# Side-chain replacements in a nanobody against a DUF3572 protein

The target is a DUF3572 domain-containing protein from Rhodospirillales.

Target sequence: MKAEQAETIGLMALAYLAGREDLLQRFLGETGMSAGDLRAAAGDPAALGGILDFLLGDDSRVLDFAAGAGLRPEDPLRARHSLPGHHPGDRGAL

Starting nanobody sequence: QVKLEESGGGLVQAGRSLRLSCAASEHLSPYDLTGWFRQAPGKERESVAVIVEGFGLNSYADSVKGRFTISRDNAKKTLYLQMNSLKPEDTAVYYCAAIGFGGDTEGSWGQGTQVTVSS

Computed backbone of the complex, before any changes:
């Protein structure tokens, strides 16, 4: 997947999260981000990757996102792999 | 359910300009992702230009940066794509979309408008 297409999918995930206040508050709580940090995240491909990681952590949530964005079920994961900050095989490091 | 209606597509020579319009049936949230996507024959649909007005963000595909400009007129509930310096590789069906916050349906997409750029 091209990096710019993955960034667009990340922005879709941000819009999805912004439309789900319970999920938004959970994401902000889990990451320690403020609402102001969310605007910076929209301009940062690594932060967009983090938003996708949050959605990918729940199969029903990521599938609901994909359907709502007009994406294929595999597209959120493909986009995550094309964005920076992903460390395959290094889940236990932090 | 938001309805989106595109207009402005057509056949043009390379180097010329087109302006696409997308009229929405309802007010769009400033936190929706709104924008233009395109699909050429045999290719996946790709983003061209998107805007999230509430975050003050516009994002463009690298292939269109400097040539295309997305804009939004909230009073008219209309999204625009100004396409300058068109190239044959810009030939595609162009779709308007509104995705995200507050929408009951998952994405609202237009039916598409054909843009054909002859060399």

All structures and effects on binding are computed predictions, plausible estimates that have not been measured.

1. The variant V52I, G56E, E106G ranks better than the starting design and becomes the incumbent. In the binder's CDR2, Ile52 reaches target Leu11 where valine had no stable partner, and binder Leu57 joins it there. Glu56 only grazes target Arg39, while Gly106 in CDR3 gives up a marginal contact with target Gly68. The added hydrophobic packing may explain the gain, although the three replacements are not separated.

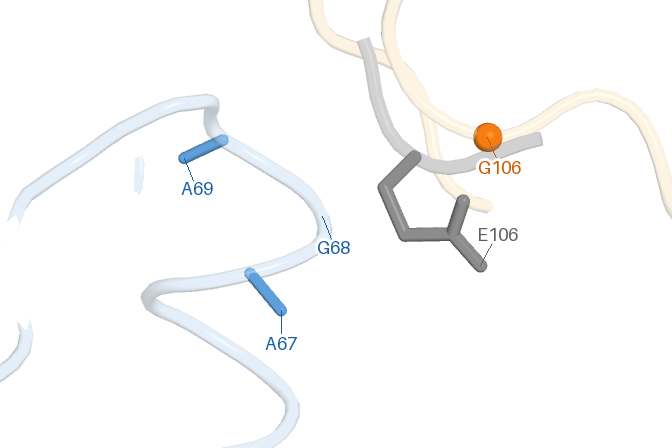
E106G near target Ala67, Gly68 and Ala69, with the old side chain in gray, the new in orange and target residues in blue. Throughout, dashed lines are the polar contacts of just the one model drawn; a bond that most other predictions lack is treated as absent in the text.

2. F55L ranks worse than the incumbent. Phe55 in CDR2 lies against target Leu14, Leu38 and Arg39, whereas leucine keeps Leu14 and trades the other two for Ala18. In the binder framework, Glu44 loses its salt bridge to target Arg72 and Ser47 its hydrogen bonds to target Gln5. In this setting, the smaller side chain apparently fails to span the two helical segments.

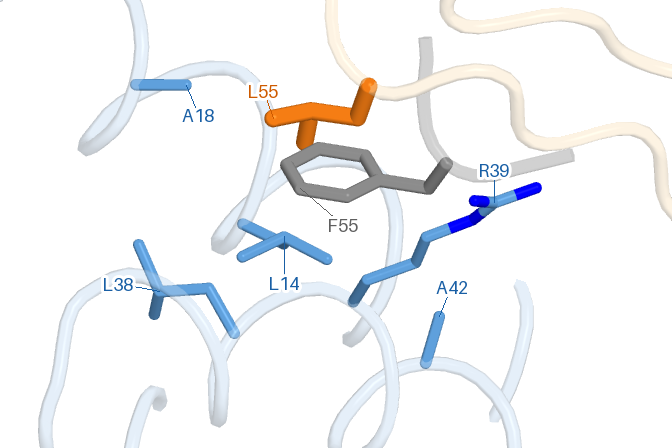
F55L with target Leu14, Ala18, Leu38, Arg39 and Ala42.

3. With I52V, E56M and I99V, the design ranks worse. Returning to Val52 removes the contact with target Leu11, and Met56 finds no lasting partner. In CDR3, Val99 still meets target Met12 and Ala69, as isoleucine did. The shorter reach at position 52 is the clearest loss, but the other replacements may contribute.

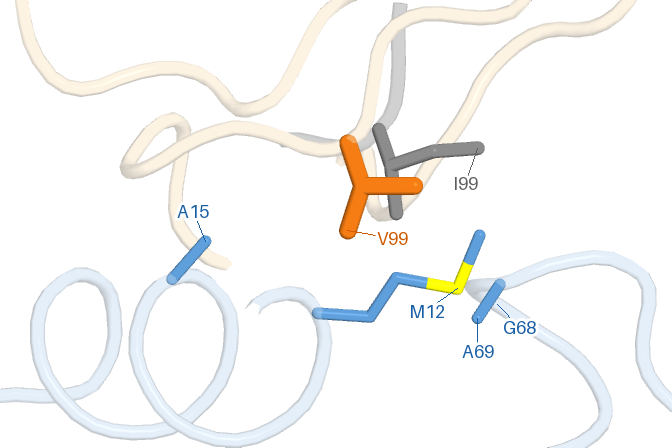
I99V beside target Met12, Ala15, Gly68 and Ala69.

4. Y31L leaves the ranking about level and is not kept. Tyr31 in CDR1 only brushes target Ala15 and Ala18, and leucine brushes Ala15 alone. The position seems to lie at the rim of the interface, where the aromatic ring adds little.

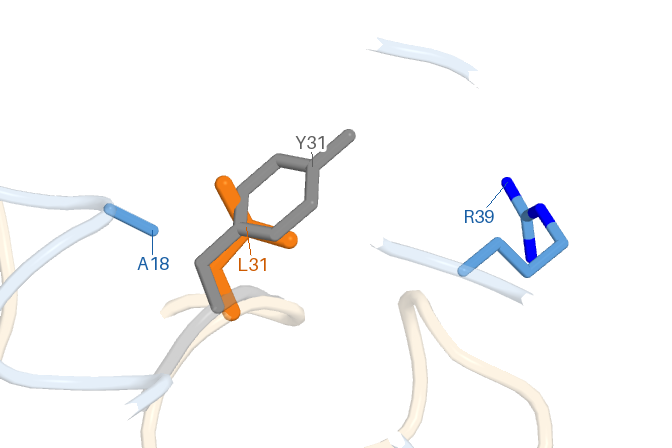
Y31L with target Ala18 and Arg39.

5. L33S ranks far worse. Leu33 in CDR1 rests on target Leu11 and Met12, a nonpolar patch on a helix, and with serine the complex is no longer reliably predicted. A small polar side chain probably cannot cover this patch, and burying its hydroxyl without a partner would be costly.

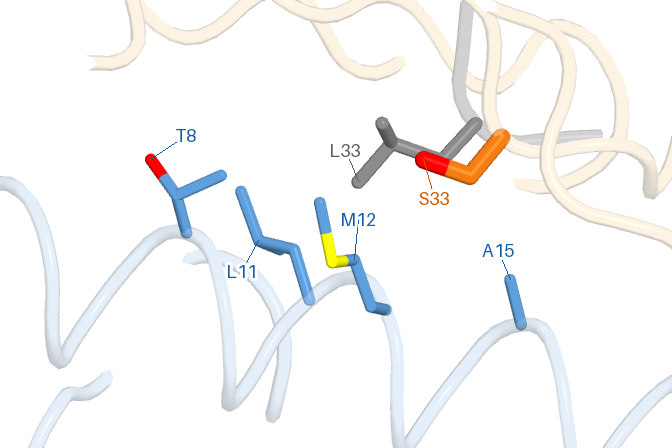
L33S facing target Thr8, Leu11, Met12 and Ala15.

6. The F55Q variant also ranks far worse. The phenyl ring had contacted target Leu14, Leu38 and Arg39, while the glutamine variant cannot be placed with confidence. Glutamine has considerable reach, so the likely difficulty is its polar amide beside two target leucines.

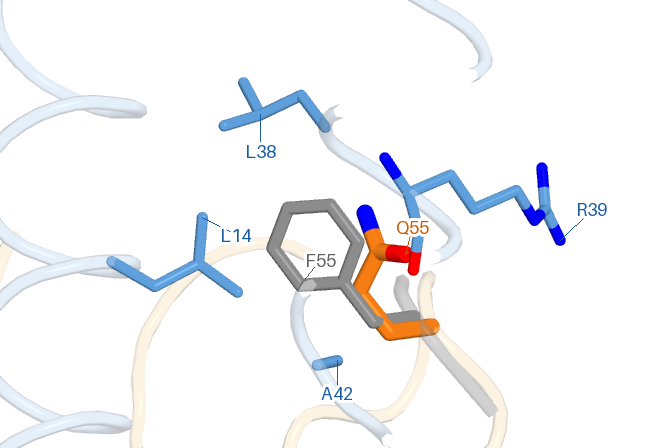
F55Q near target Leu14, Leu38, Arg39 and Ala42.

7. Together, F55P and G107D rank far worse. Pro55 makes a backbone hydrogen bond to target Arg39 but retains none of the phenylalanine's packing. In CDR3, Asp107 exchanges glycine's main-chain hydrogen bond with target Gly68 for glancing contacts along Gly68 to Gly70. The binder shifts, and its Leu33 leaves target Leu11. Lost hydrophobic burial is a plausible cause, though either replacement could be responsible.

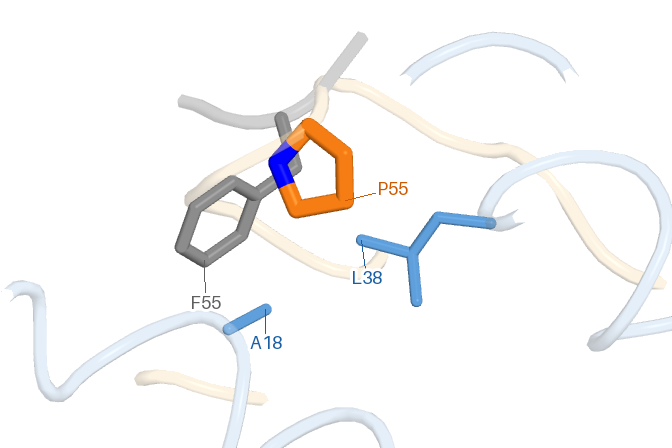
F55P near target Ala18 and Leu38, with the old binder laid onto the new pose.

8. The combination I52L, E56P, F101Y ranks far worse, and it yields no dependable binding geometry. In the incumbent, Ile52 touches target Leu11, and Phe101 in CDR3 sits among target Ala15, Tyr16, Gly68 and Ala69. An added hydroxyl might crowd that site, while proline or altered branching might distort CDR2. These possibilities cannot be told apart.

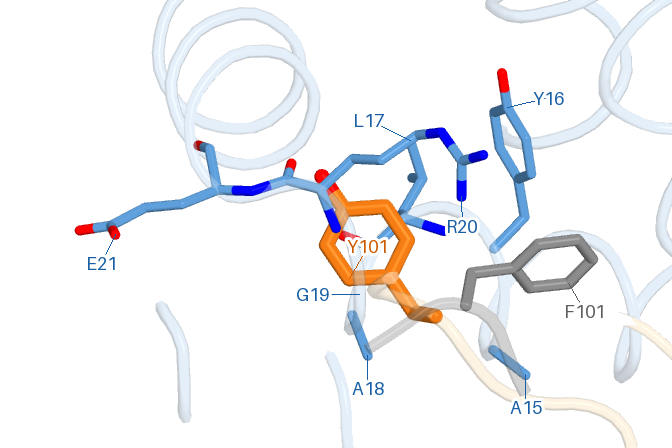
F101Y near target Ala15 through Glu21, with the variant laid onto the earlier design's pose.

9. D32N with G107P ranks better, and both are carried forward. Asn32 in CDR1 meets target Ala15, where aspartate had no steady contact. Pro107 gives up the main-chain hydrogen bond to target Gly68 and lies against Ala69 and Gly70, where a helix passes into a loop. The pose changes: binder Leu33 moves from target Leu11 to Ala15, and the backbone of binder Ser47 bonds to target Thr8 instead of Gln5. Removing a charge and stiffening CDR3 may both suit this largely nonpolar surface.

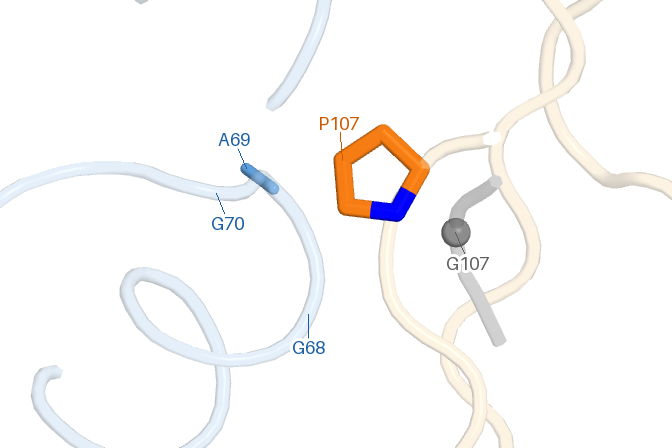
G107P beside target Gly68, Ala69 and Gly70.

10. Against the new incumbent, I99T, F101L and G106R rank far worse. Ile99 had covered target Met12, Phe101 had contacted target Ala15, Tyr16, Phe65, Gly68 and Ala69, and Gly106 had skimmed target Gly68. The variant's placement is too uncertain to assign contacts. It presumably suffers from shrinking two hydrophobic CDR3 side chains, from adding a bulky charge nearby, or from both.

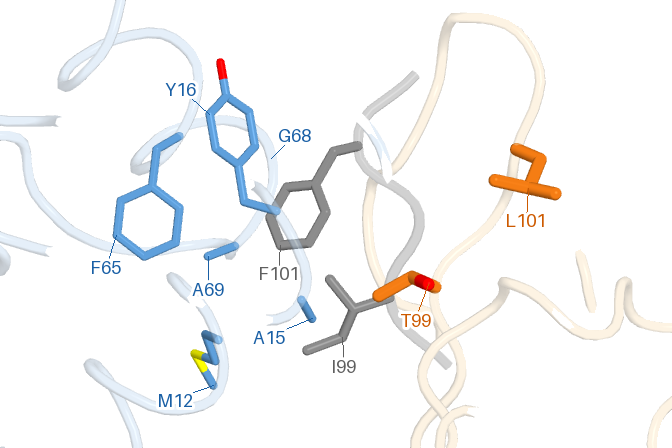
F101L and I99T near target Met12, Tyr16 and Phe65, with the variant laid onto the earlier design's pose.

11. A variant carrying L33F, L57F and F101L ranks worse. Phe33 keeps target Met12 and trades Ala15 for Leu11, and Phe57 moves from target Arg39 to Leu11, Ala42 and Gly43. Leu101 touches only target Gly19, abandoning the site that phenylalanine filled. The new aromatic contacts do not appear to compensate for that vacancy.

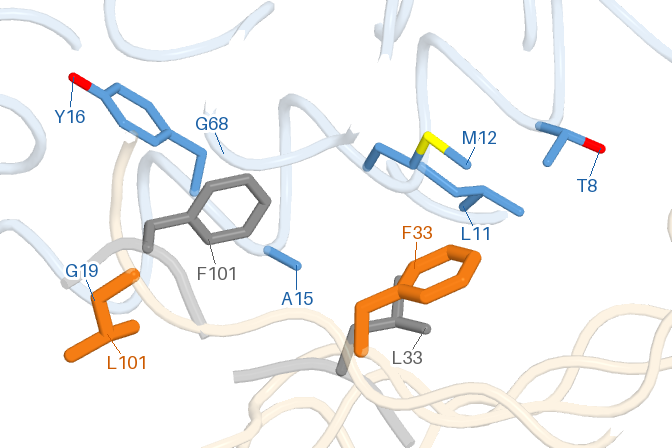
F101L and L33F with target Leu11, Met12, Ala15, Tyr16 and Gly19.

12. N32T alone ranks worse. Threonine loses asparagine's contact with target Ala15, and the binder shifts so that its Leu33, Ile52 and Leu57 return to target Leu11. The backbone hydrogen bond from binder Ser47 to target Thr8 also disappears. Since threonine is likewise neutral, asparagine's shape or amide seems to help hold the newer pose.

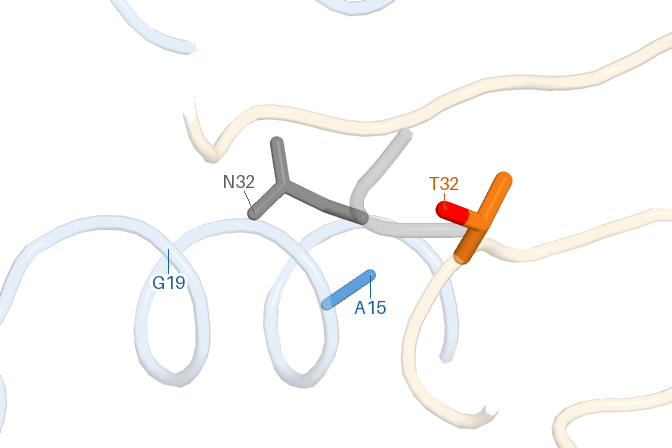
N32T near target Ala15 and Gly19.

13. The replacements L33I, S59F and G106S rank far worse. Ile33 contacts target Leu14 and Ala15 but loses Met12. Phe59 in CDR2 settles on target Ala40, Ala42 and Gly43, where serine made only light contact, and Ser106 remains peripheral. As the binder moves, its framework Phe37 leaves target Thr8 and Met12. Packing gained at the edge seems a poor exchange for these central contacts.

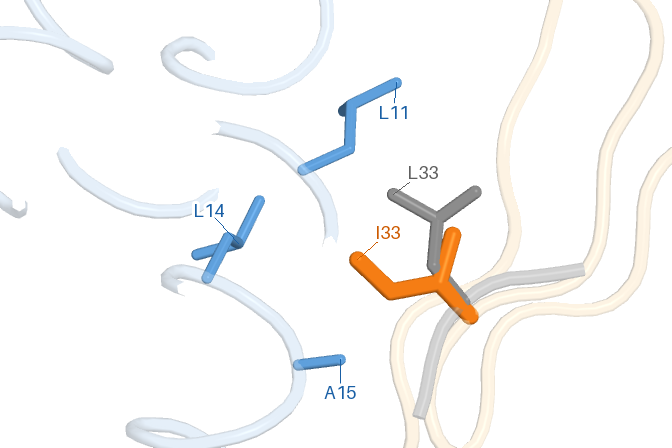
L33I near target Leu11, Leu14 and Ala15, with the old binder laid onto the new pose.

14. F55L now ranks better and joins the incumbent. Leucine preserves phenylalanine's contacts with target Leu14, Ala18, Leu38 and Arg39, and the backbones of binder Leu55 and Glu56 gain hydrogen bonds to that arginine. Binder Asn32 also bonds to the backbone of target Ala15, and binder Phe101 reaches target Met12. The same replacement ranked worse in variant 2. The pose adopted with D32N and G107P probably lets the smaller residue fill the site and draw the loop closer.

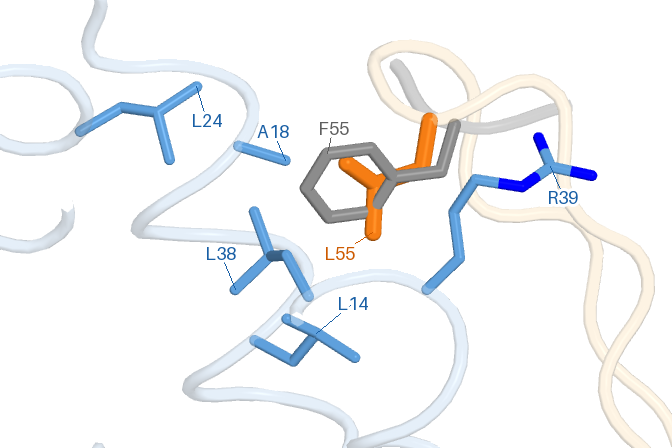
F55L among target Leu14, Ala18, Leu24, Leu38 and Arg39.

15. With L33E, L55K and I99P, the design ranks far worse, and no trustworthy complex emerges. Binder Leu33 and Ile99 had shared target Met12, while Leu55 occupied the site around target Leu14 and Leu38. Burying two charges on these surfaces would probably be costly, and proline may also disturb the CDR3 backbone.

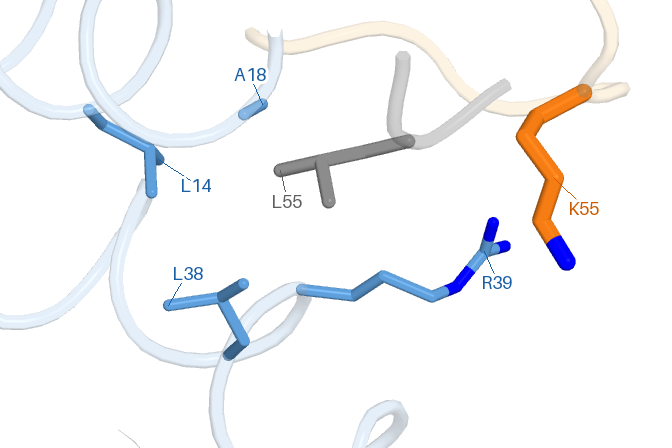
L55K near target Leu14, Ala18, Leu38 and Arg39, with the variant laid onto the earlier design's pose.

16. The single replacement I52K ranks far worse. Ile52 by now rests against target Leu14 and Ala15, and the lysine variant has no reliable pose. Neither target side chain can pair with a positive charge, which suggests that this position needs to stay hydrophobic.

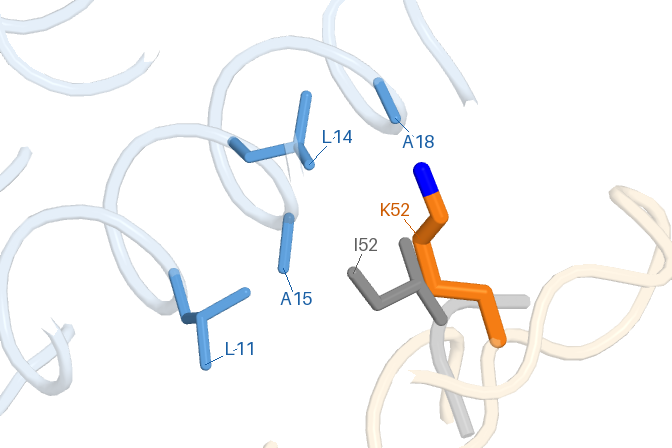
I52K near target Leu11, Leu14, Ala15 and Ala18, with the variant laid onto the earlier design's pose.

17. Pairing L57W with F101S ranks far worse. Trp57 adds target Leu38 to the existing Arg39 contact, but Ser101 only skims target Ala15, Tyr16 and Arg20 in place of the ring's broad packing. The binder shifts, and its Ser47 loses the hydrogen bonds to target Thr8. Loss of the aromatic anchor is the likelier cause, although tryptophan's bulk may contribute.

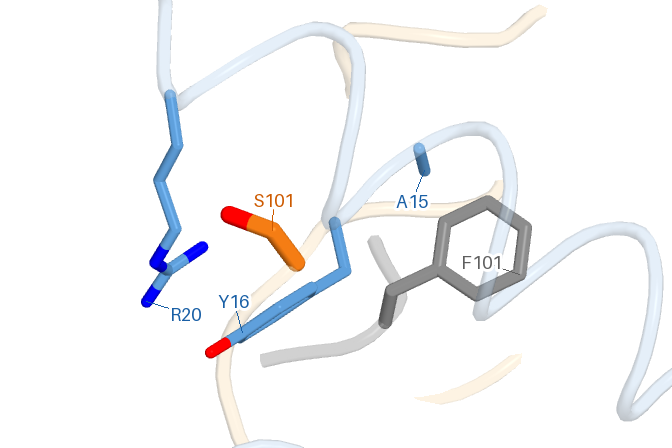
F101S near target Ala15, Tyr16 and Arg20, with the old binder laid onto the new pose.

18. L57V, N58S and G100L rank about even with the incumbent, which stays. Val57 contacts target Ala42 instead of Arg39, and binder positions 58 and 100 lack stable contacts before and after. Binder Ser59 gains packing and a hydrogen bond at target Ala42, while binder Asn32, Leu55 and Glu56 lose their hydrogen bonds. The gains and losses may roughly cancel.

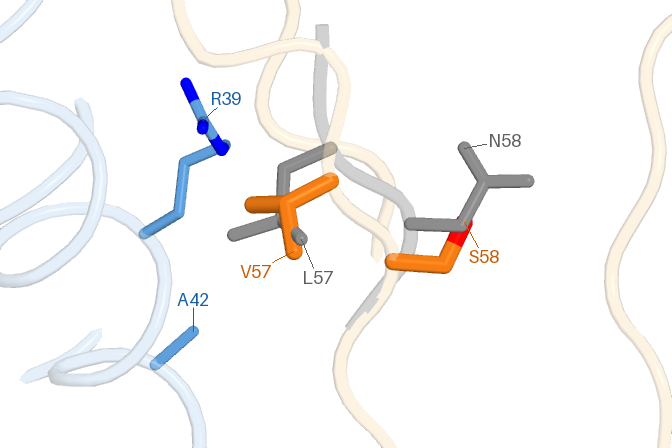
L57V and N58S with target Arg39 and Ala42.

19. D104G makes no appreciable difference to the ranking and is not retained. Neither aspartate nor glycine at this CDR3 position holds a contact with the target, consistent with a site outside the interface.

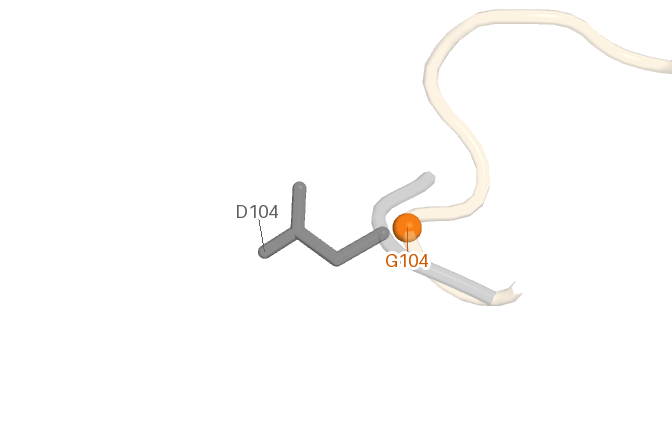
D104G, with no target residue close enough to be drawn.

The best design overall is variant 14, which carries D32N, V52I, F55L, G56E, E106G and G107P. It ranks far better than the starting nanobody, and its interface is predicted with confidence.

Final sequence: QVKLEESGGGLVQAGRSLRLSCAASEHLSPYNLTGWFRQAPGKERESVAVIIEGLELNSYADSVKGRFTISRDNAKKTLYLQMNSLKPEDTAVYYCAAIGFGGDTGPSWGQGTQVTVSS

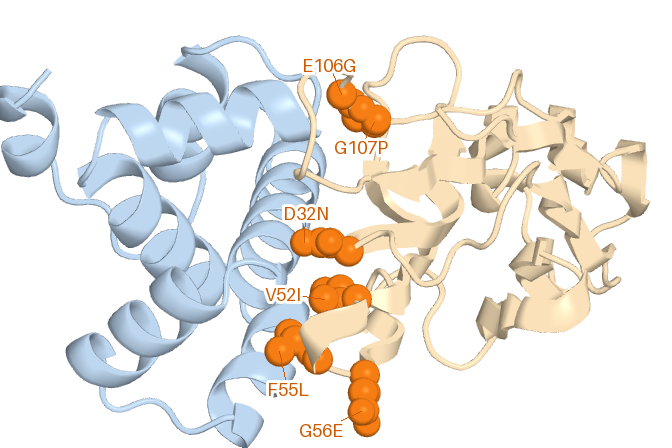
The whole final complex, with the target in pale blue, the binder in pale orange and side chains that differ from the start as orange spheres.

The predictions favor a binder that covers the target's helical face with closely fitted hydrophobic side chains. Binder Leu33 and Ile99 share target Met12, Ile52 lies on target Leu14 and Ala15, and Phe101 bridges the target segments bearing Tyr16 and Phe65. Binder position 55 needs a hydrophobic residue between target Leu14 and Leu38, with leucine preferred over phenylalanine once Asn32 and Pro107 are present. Around this core, Pro107 rests on target Ala69 and Gly70, and framework Phe37 on target Thr8 and Met12. Hydrogen bonds join binder Asn32 to target Ala15, binder Ser47 to target Thr8, and the CDR2 backbone to target Arg39.

The predictions disfavor polar or charged side chains at binder positions 33, 52 and 55, and threonine at 32. Every variant that replaces Phe101 also ranks worse, although none changes it alone, and larger aromatics at 57 or 59 do not rescue variants with an altered core. Positions 31 and 104 tolerate the replacements tried, with no predicted gain in binding.